# Recognition of a STAS domain-containing protein by a helical minibinder

The starting design was a 66-residue minibinder that laid its second and third helices against a STAS domain-containing protein from Eubacteriales.

Target sequence, possibly a single domain of that protein: MRMEIDLPLLLPYVEKIRQRLLDQAAGVRRIVFTAPGLDAAGLQLIVALQKEFPHVAVELAPEGPGEIFRELLAGEVRPGV

Starting design: DLWDEIAERIEEVSRTKKKVGEGLRALLRSDRERVRKAGLSREERERVKRELFERYMEVIDFFASR

Predicted starting complex, target first:
Amino acid sequence: MRMEIDLPLLLPYVEKIRQRLLDQAAGVRRIVFTAPGLDAAGLQLIVALQKEFPHVAVELAPEGPGEIFRELLAGEVRPGV
Amino acid sequence: DLWDEIAERIEEVSRTKKKVGEGLRALLRSDRERVRKAGLSREERERVKRELFERYMEVIDFFASR
Repeated sequence: MRMEIDLPLLLPYVEKIRQRLLDQAAGVRRIVFTAPGLDAAGLQLIVALQKEFPHVAVELAPEGPGEIFRELLAGEVRPGV
Repeated sequence: DLWDEIAERIEEVSRTKKKVGEGLRALLRSDRERVRKAGLSREERERVKRELFERYMEVIDFFASR
């Protein structure tokens, strides 16, 4: 199941994003962020999401520093045994 | 200065994980610019900077440990 989020991954929006994830995340295998924007708060939210749900794929909008972290997050799927 | 502390931690990570350091450096540049241009009061700018600082420390630890 795929979930789209149209809020930017920025400090003013991360609480709203977290609430939507809590409301709708059951059974989700892919989360797509369609709005451009990334700051450290948004990145921390993604890191927390990967820690809690390591099997959920996260897609970031193309542009800026988010592209580097798209690849780094996809390659860092080895949390433990 | 919190920005300077973030930059120092990013350079430490860059010594062993260059791609991670590159991404964090770009993010810090972008965040500093966004905060500078946001038209915030002095109090709000300091609050935002402190909140971003805390998130940087968590994110840096995550990527440094992997």

All structures, and all gains and losses in binding, were computed rather than measured.

Along binder helix 2, Val20 and Leu24 met the target's Leu72 and Phe69, while Leu27 and Asp31 lay by the target loop containing Leu38 and Asp39. Helix 3 ran from the target's Leu11, past Ala40 and Gln44, to a largely hydrophobic surface covered by the binder's Phe62 and Phe63. This design was the first running best.

## L27M and R34K

Against the running best, L27M with R34K likely lost on binding. On helix 2, Leu27 had touched the target's Leu38, Asp39, Ala40 and Pro65. Methionine reached target Leu43 but gave up Leu38 and Pro65, suggesting that an unbranched chain filled the site less well. Lys34 only grazed the target's Leu10, where arginine had rested.

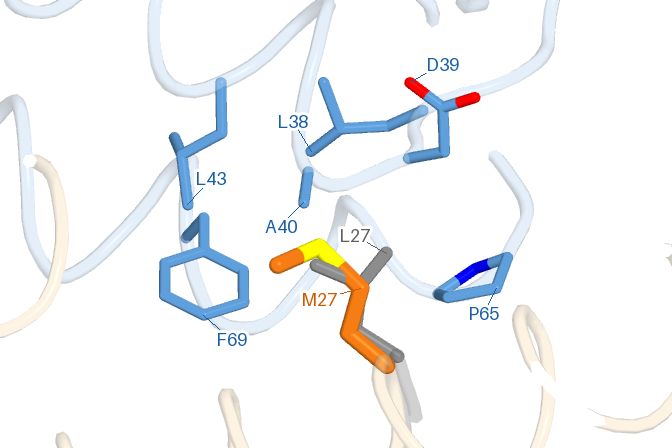
L27M beside target Leu38, Leu43 and Pro65, with the old side chain gray, the new one orange and target residues blue. Each close-up shows one of several predicted models, with close polar atoms joined by dashes; the discussion ignores those that don't recur across predictions.

## L27V and V48I

With L27V and V48I present, the binder's hold was predicted to loosen. Val27 exchanged the target's Ala40 for Leu43. On helix 3, Ile48 lost valine's contact with target Leu11, and the binder's Glu51 also parted from that leucine. A new salt bridge between binder Arg34 and target Asp39 apparently did not make up for the lost packing.

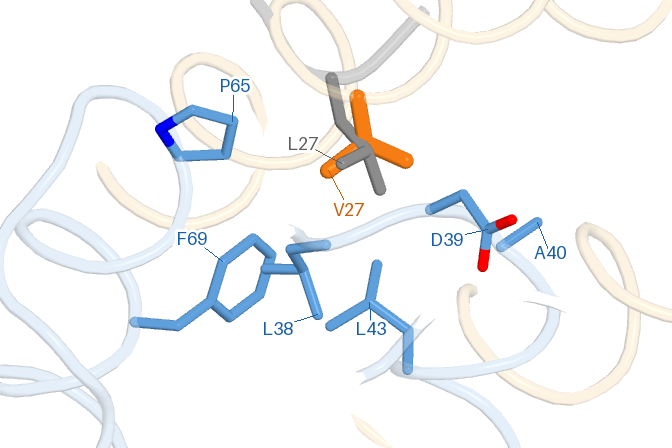
L27V with target Leu38, Ala40, Leu43 and Pro65.

## R55L and V59W

The modelled outcome of R55L with V59W was a greatly destabilized complex. On helix 3, Arg55 had covered the target's Ala40, Ala41 and Gln44, and Val59 its Leu43 and Gln44. The mutant could not be placed reliably, so its contacts offered no explanation. Tryptophan may have been too bulky to lie against the target helix.

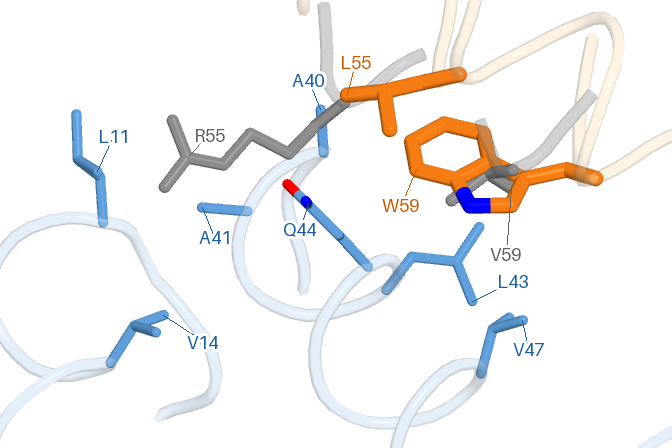
V59W and R55L with target Ala40, Ala41, Leu43 and Gln44.

## R55Q and F63E

Compared with the running best, R55Q with F63E likely lost heavily on binding. Gln55 kept arginine's neighbors on the target. Near the end of helix 3, however, Glu63 found no stable partner where phenylalanine had met the target's Phe69 and Leu73. Offering a carboxylate to this hydrophobic patch was probably the costlier edit.

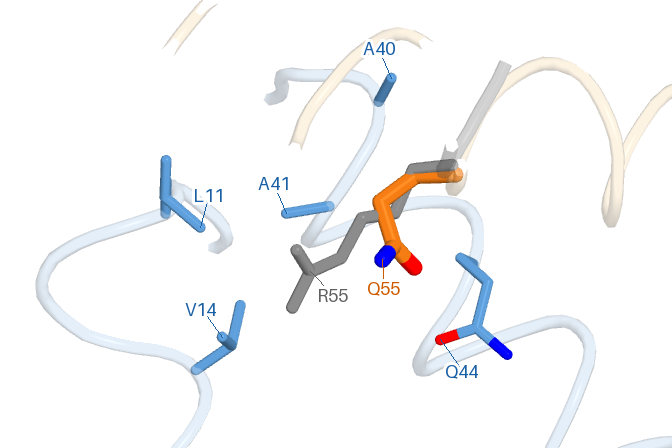
R55Q with target Ala40, Ala41 and Gln44.

## L27I and R55D

Once L27I and R55D were in place, the binder's grip was expected to weaken. Ile27 retained leucine's partners and added the target's Phe69, while Asp55 no longer reached target Ala41. Packing also lapsed between binder Asp31, Arg34 and Glu51 and target Asp39, Leu10 and Leu11, respectively. Another acid between the binder's Glu51 and Glu58 may have been unfavorable.

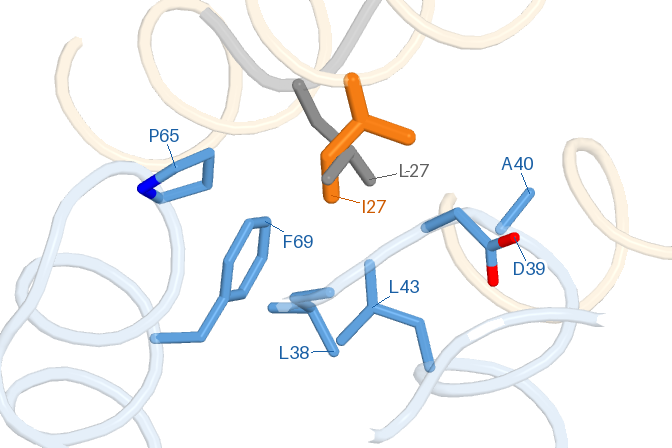
L27I with target Leu38, Asp39, Pro65 and Phe69.

## R34K and V59I

The computed effect of R34K with V59I was to destabilize the complex. Ile59 added the target's Ala40 to valine's contacts, but Lys34 merely brushed target Leu10 and Asp39. Binder Asp31, Glu51 and Leu52 lost packing in the same region. Lysine again seemed a poor substitute for arginine, whose flat guanidinium group offers a broader surface.

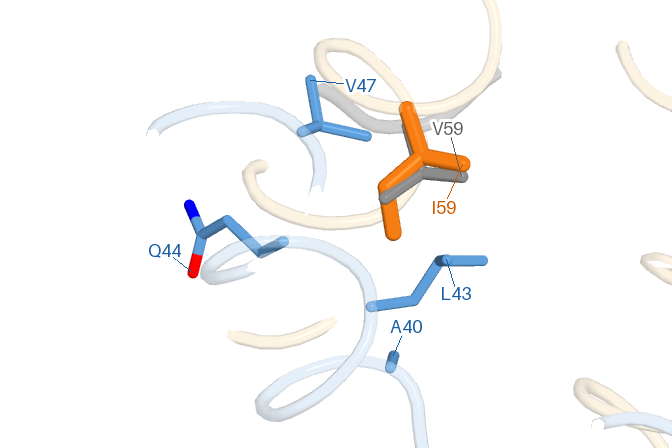
V59I with target Ala40, Leu43 and Gln44.

## R34Y and V48A

Against the running best, R34Y with V48A likely lost by a wide margin. Tyr34 left the target's Leu10 and only skimmed its Pro12, while the shortened Ala48 scarcely reached target Leu11. Both neighboring leucines thus lost cover, a plausible source of the decline, although the share of each edit was unresolved.

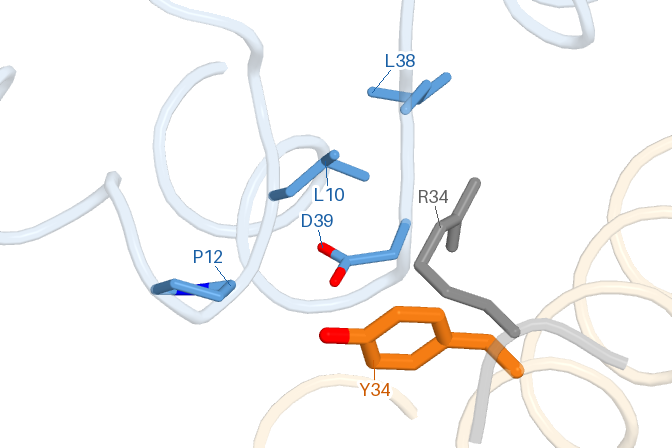
R34Y with target Leu10, Pro12, Leu38 and Asp39.

## V20M and V59Y

With V20M and V59Y, the hold on the target was predicted to slacken. Val20 had sat against the target's Leu72, whereas methionine made only glancing contact with it and with Glu76. Tyr59 left target Gln44, kept Leu43, reached Val47 and hydrogen-bonded to the backbone of Leu72. The ring may have crowded its neighbors, since binder Phe62 lost target Val47 and binder Phe63 moved from target Phe69 to Val47.

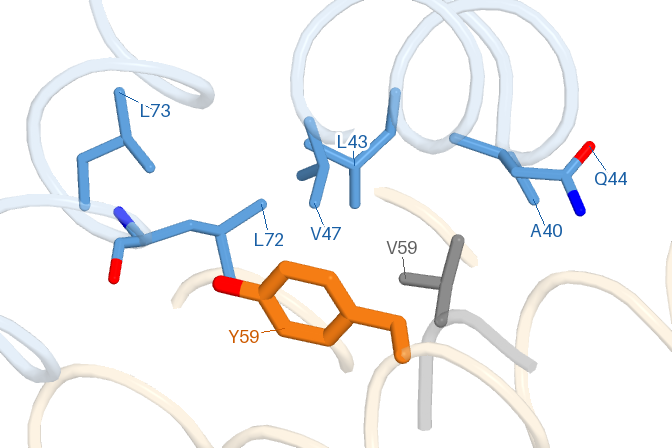
V59Y with target Leu43, Val47 and Leu72.

## E51R and R55M

The predicted outcome of E51R with R55M was a much less stable complex. Met55 preserved arginine's contacts, but Arg51, a helical turn away, did not settle on the target's Leu11 as glutamate had. Binder Arg34 also lost target Leu10, and binder Leu52 lost target Asp39. The charge reversal may have unsettled this end of the interface.

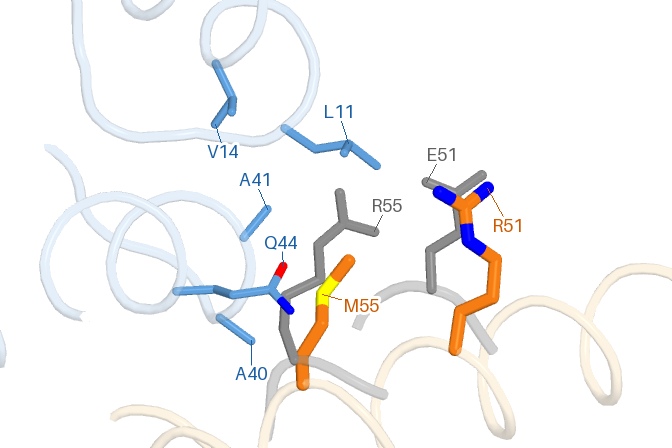
R55M and E51R with target Leu11, Ala40, Ala41 and Gln44.

## E58M and R66K

Set against the running best, E58M with R66K likely tied on binding. On helix 3, Met58 still lay against the target's Gln44 but lacked glutamate's hydrogen bond to it. At the binder's C-terminus, Lys66 dropped arginine's contact with target Glu76. Neither interaction appeared essential, and the edits were not carried forward.

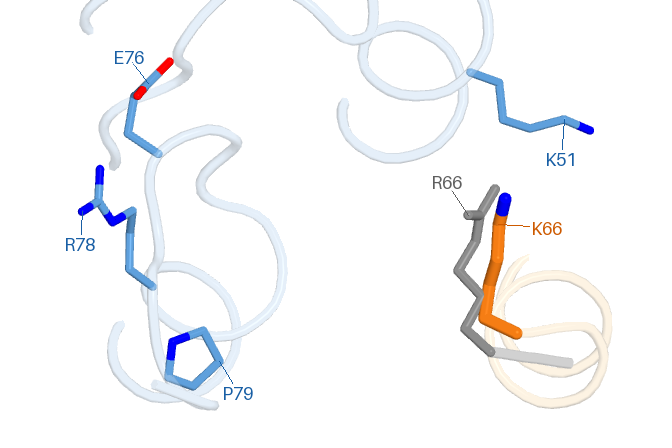
R66K with target Lys51, Glu76 and Arg78.

## L24I and L27R

When L24I and L27R were present, the binder's hold was expected to loosen sharply. The two leucines had seated helix 2 against the target's Phe69, Pro65 and the loop around Leu38. No dependable bound arrangement emerged for the mutant, leaving the cause uncertain, but burying a charge at position 27 would probably have been costly.

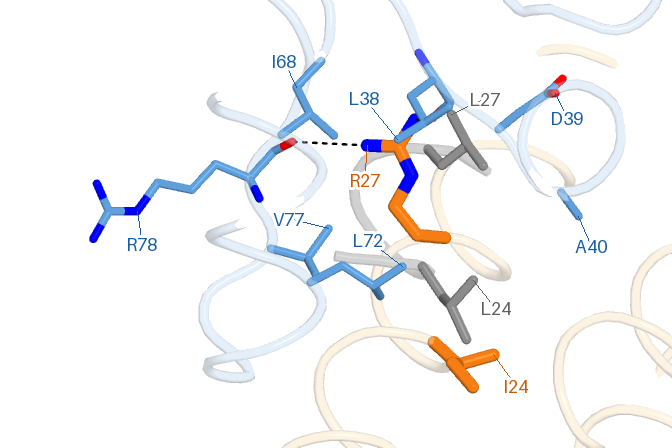
L27R and L24I with target Leu38, Asp39, Ile68 and Leu72.

## D31P and F62L

The modelled result of D31P with F62L was severe destabilization of the complex. Despite the like charge of target Asp39 nearby, binder Asp31 had hydrogen-bonded to the backbone of target Ala40. Proline made no lasting contact and may have distorted helix 2. Leu62 kept the target's Val47 but lost its Lys51. The binder also shifted, separating its Leu52 and Glu58 from target Asp39 and Gln44.

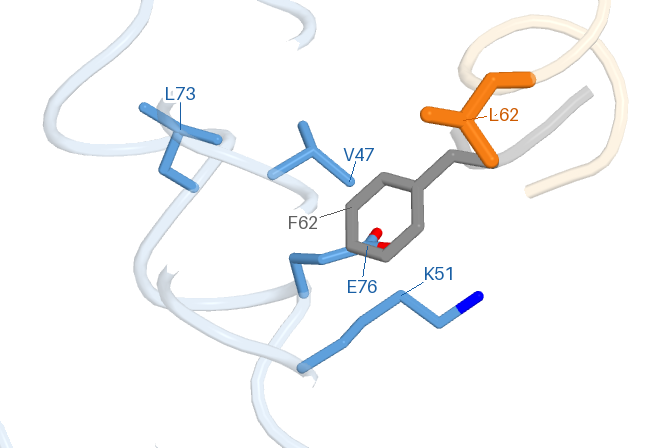
F62L with target Val47 and Lys51.

## V48M and V59L

Against the running best, V48M with V59L likely drew level on binding. Met48 maintained contact with the target's Leu11, and Leu59 added target Ala40 to Leu43 and Gln44. Binder Val20 and Glu58 lost packing, while binder Asp31 drew away from the charge of target Asp39. Modestly larger aliphatic chains seemed tolerable, but the starting design remained the running best.

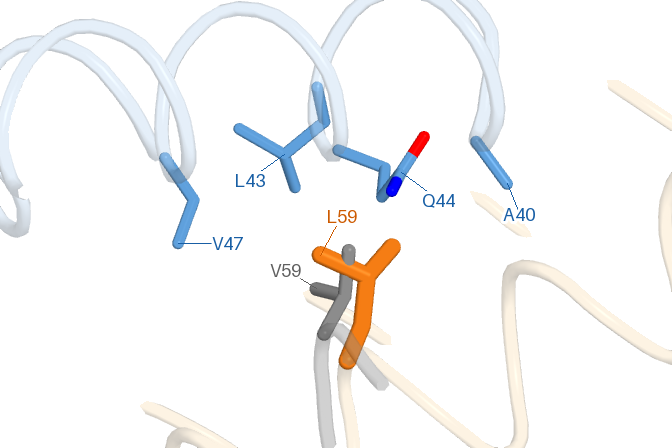
V59L with target Ala40, Leu43 and Gln44.

## K19R and R66Q

Provided K19R and R66Q were present, the binder's hold was predicted to tighten. On helix 2, Lys19 had hardly reached the target's Ile68 and Leu72. Arginine lay against both and formed a salt bridge with target Glu71, its long chain suiting a hydrophobic surface edged by an acid. Gln66 lost the contact with target Glu76, so the contacts pointed toward position 19, though neither edit was tested alone. Both were carried into the new running best.

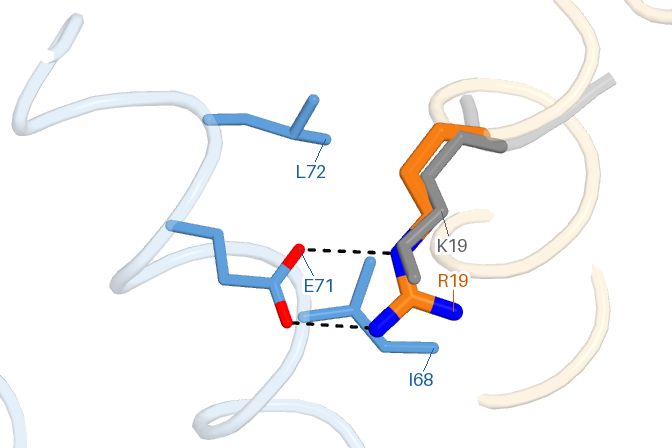
K19R with target Ile68, Glu71 and Leu72.

## E51I and R55A

The computed outcome of E51I with R55A was a more stable complex. Ile51 kept glutamate's contact with the target's Leu11, now pairing one hydrophobic side chain with another. Ala55 gave up target Ala41 but still met Ala40 and Gln44. Elsewhere, binder Phe62 gained target Gln50, and binder Leu52 lost target Asp39. Removing two charges from a largely nonpolar contact may have lowered the cost of shedding water. Both edits joined the running best.

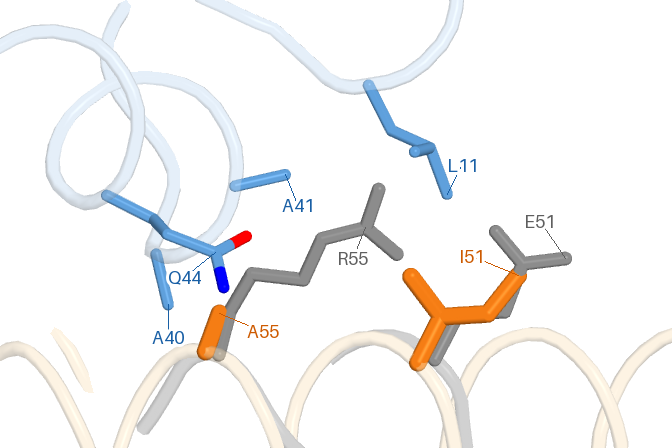
R55A and E51I with target Leu11, Ala40, Ala41 and Gln44.

## L27F and I51V

Against this running best, L27F with I51V likely lost a great deal of binding. Leu27 by then also touched the target's Phe69. Phenylalanine kept that contact and reached target Leu43 and Gly66, but left Ala40. Binder Phe63 lost target Leu43 and binder Phe62 lost target Gln50, suggesting that the new ring competed for space. Val51 still met target Leu11, though with a smaller side chain. Neither edit was kept.

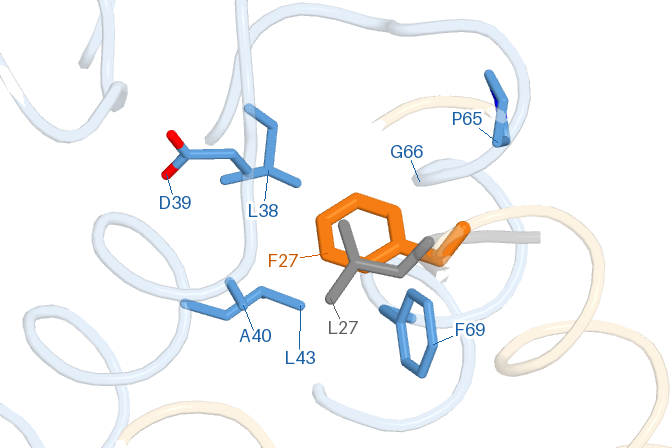
L27F with target Ala40, Leu43, Gly66 and Phe69.

## The design with K19R, E51I, R55A and R66Q

The best design overall carried K19R, E51I, R55A and R66Q, and was predicted to bind far better than the starting design, with a confidently modelled interface.

Final sequence: DLWDEIAERIEEVSRTKKRVGEGLRALLRSDRERVRKAGLSREERERVKRILFEAYMEVIDFFASQ

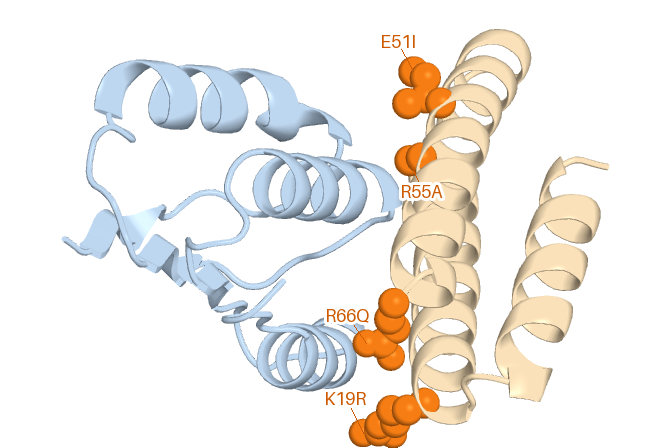
The whole final complex, with the target pale blue, the binder pale orange and the side chains changed from the start as orange spheres.

## What this target wants from a binder

Because the edits came in pairs, preferences at single positions remained inferences. The predictions favored a hydrophobic center, with binder Leu27 between the target's Leu38 and Pro65, Leu24 and Phe63 on the target's Phe69, and Phe62 over its Val47. Binder position 59 suited valine or leucine, and Asp31 supplied a hydrogen bond to the target backbone.

Around that center, they favored arginine at binder position 19 beside target Glu71, and at position 34 over target Leu10. The target's Leu11 was best served by valine or methionine at binder position 48 and by isoleucine at 51, accompanied by alanine at 55. Binder positions 58 and 66 appeared more forgiving.

The predictions disfavored every mutant that replaced the binder's Leu27, as well as those with an aromatic ring at 59, an acid at 63, proline at 31 together with leucine at 62, or less cover on the target's Leu10 and Leu11. New contacts seldom paid when established packing was lost alongside them.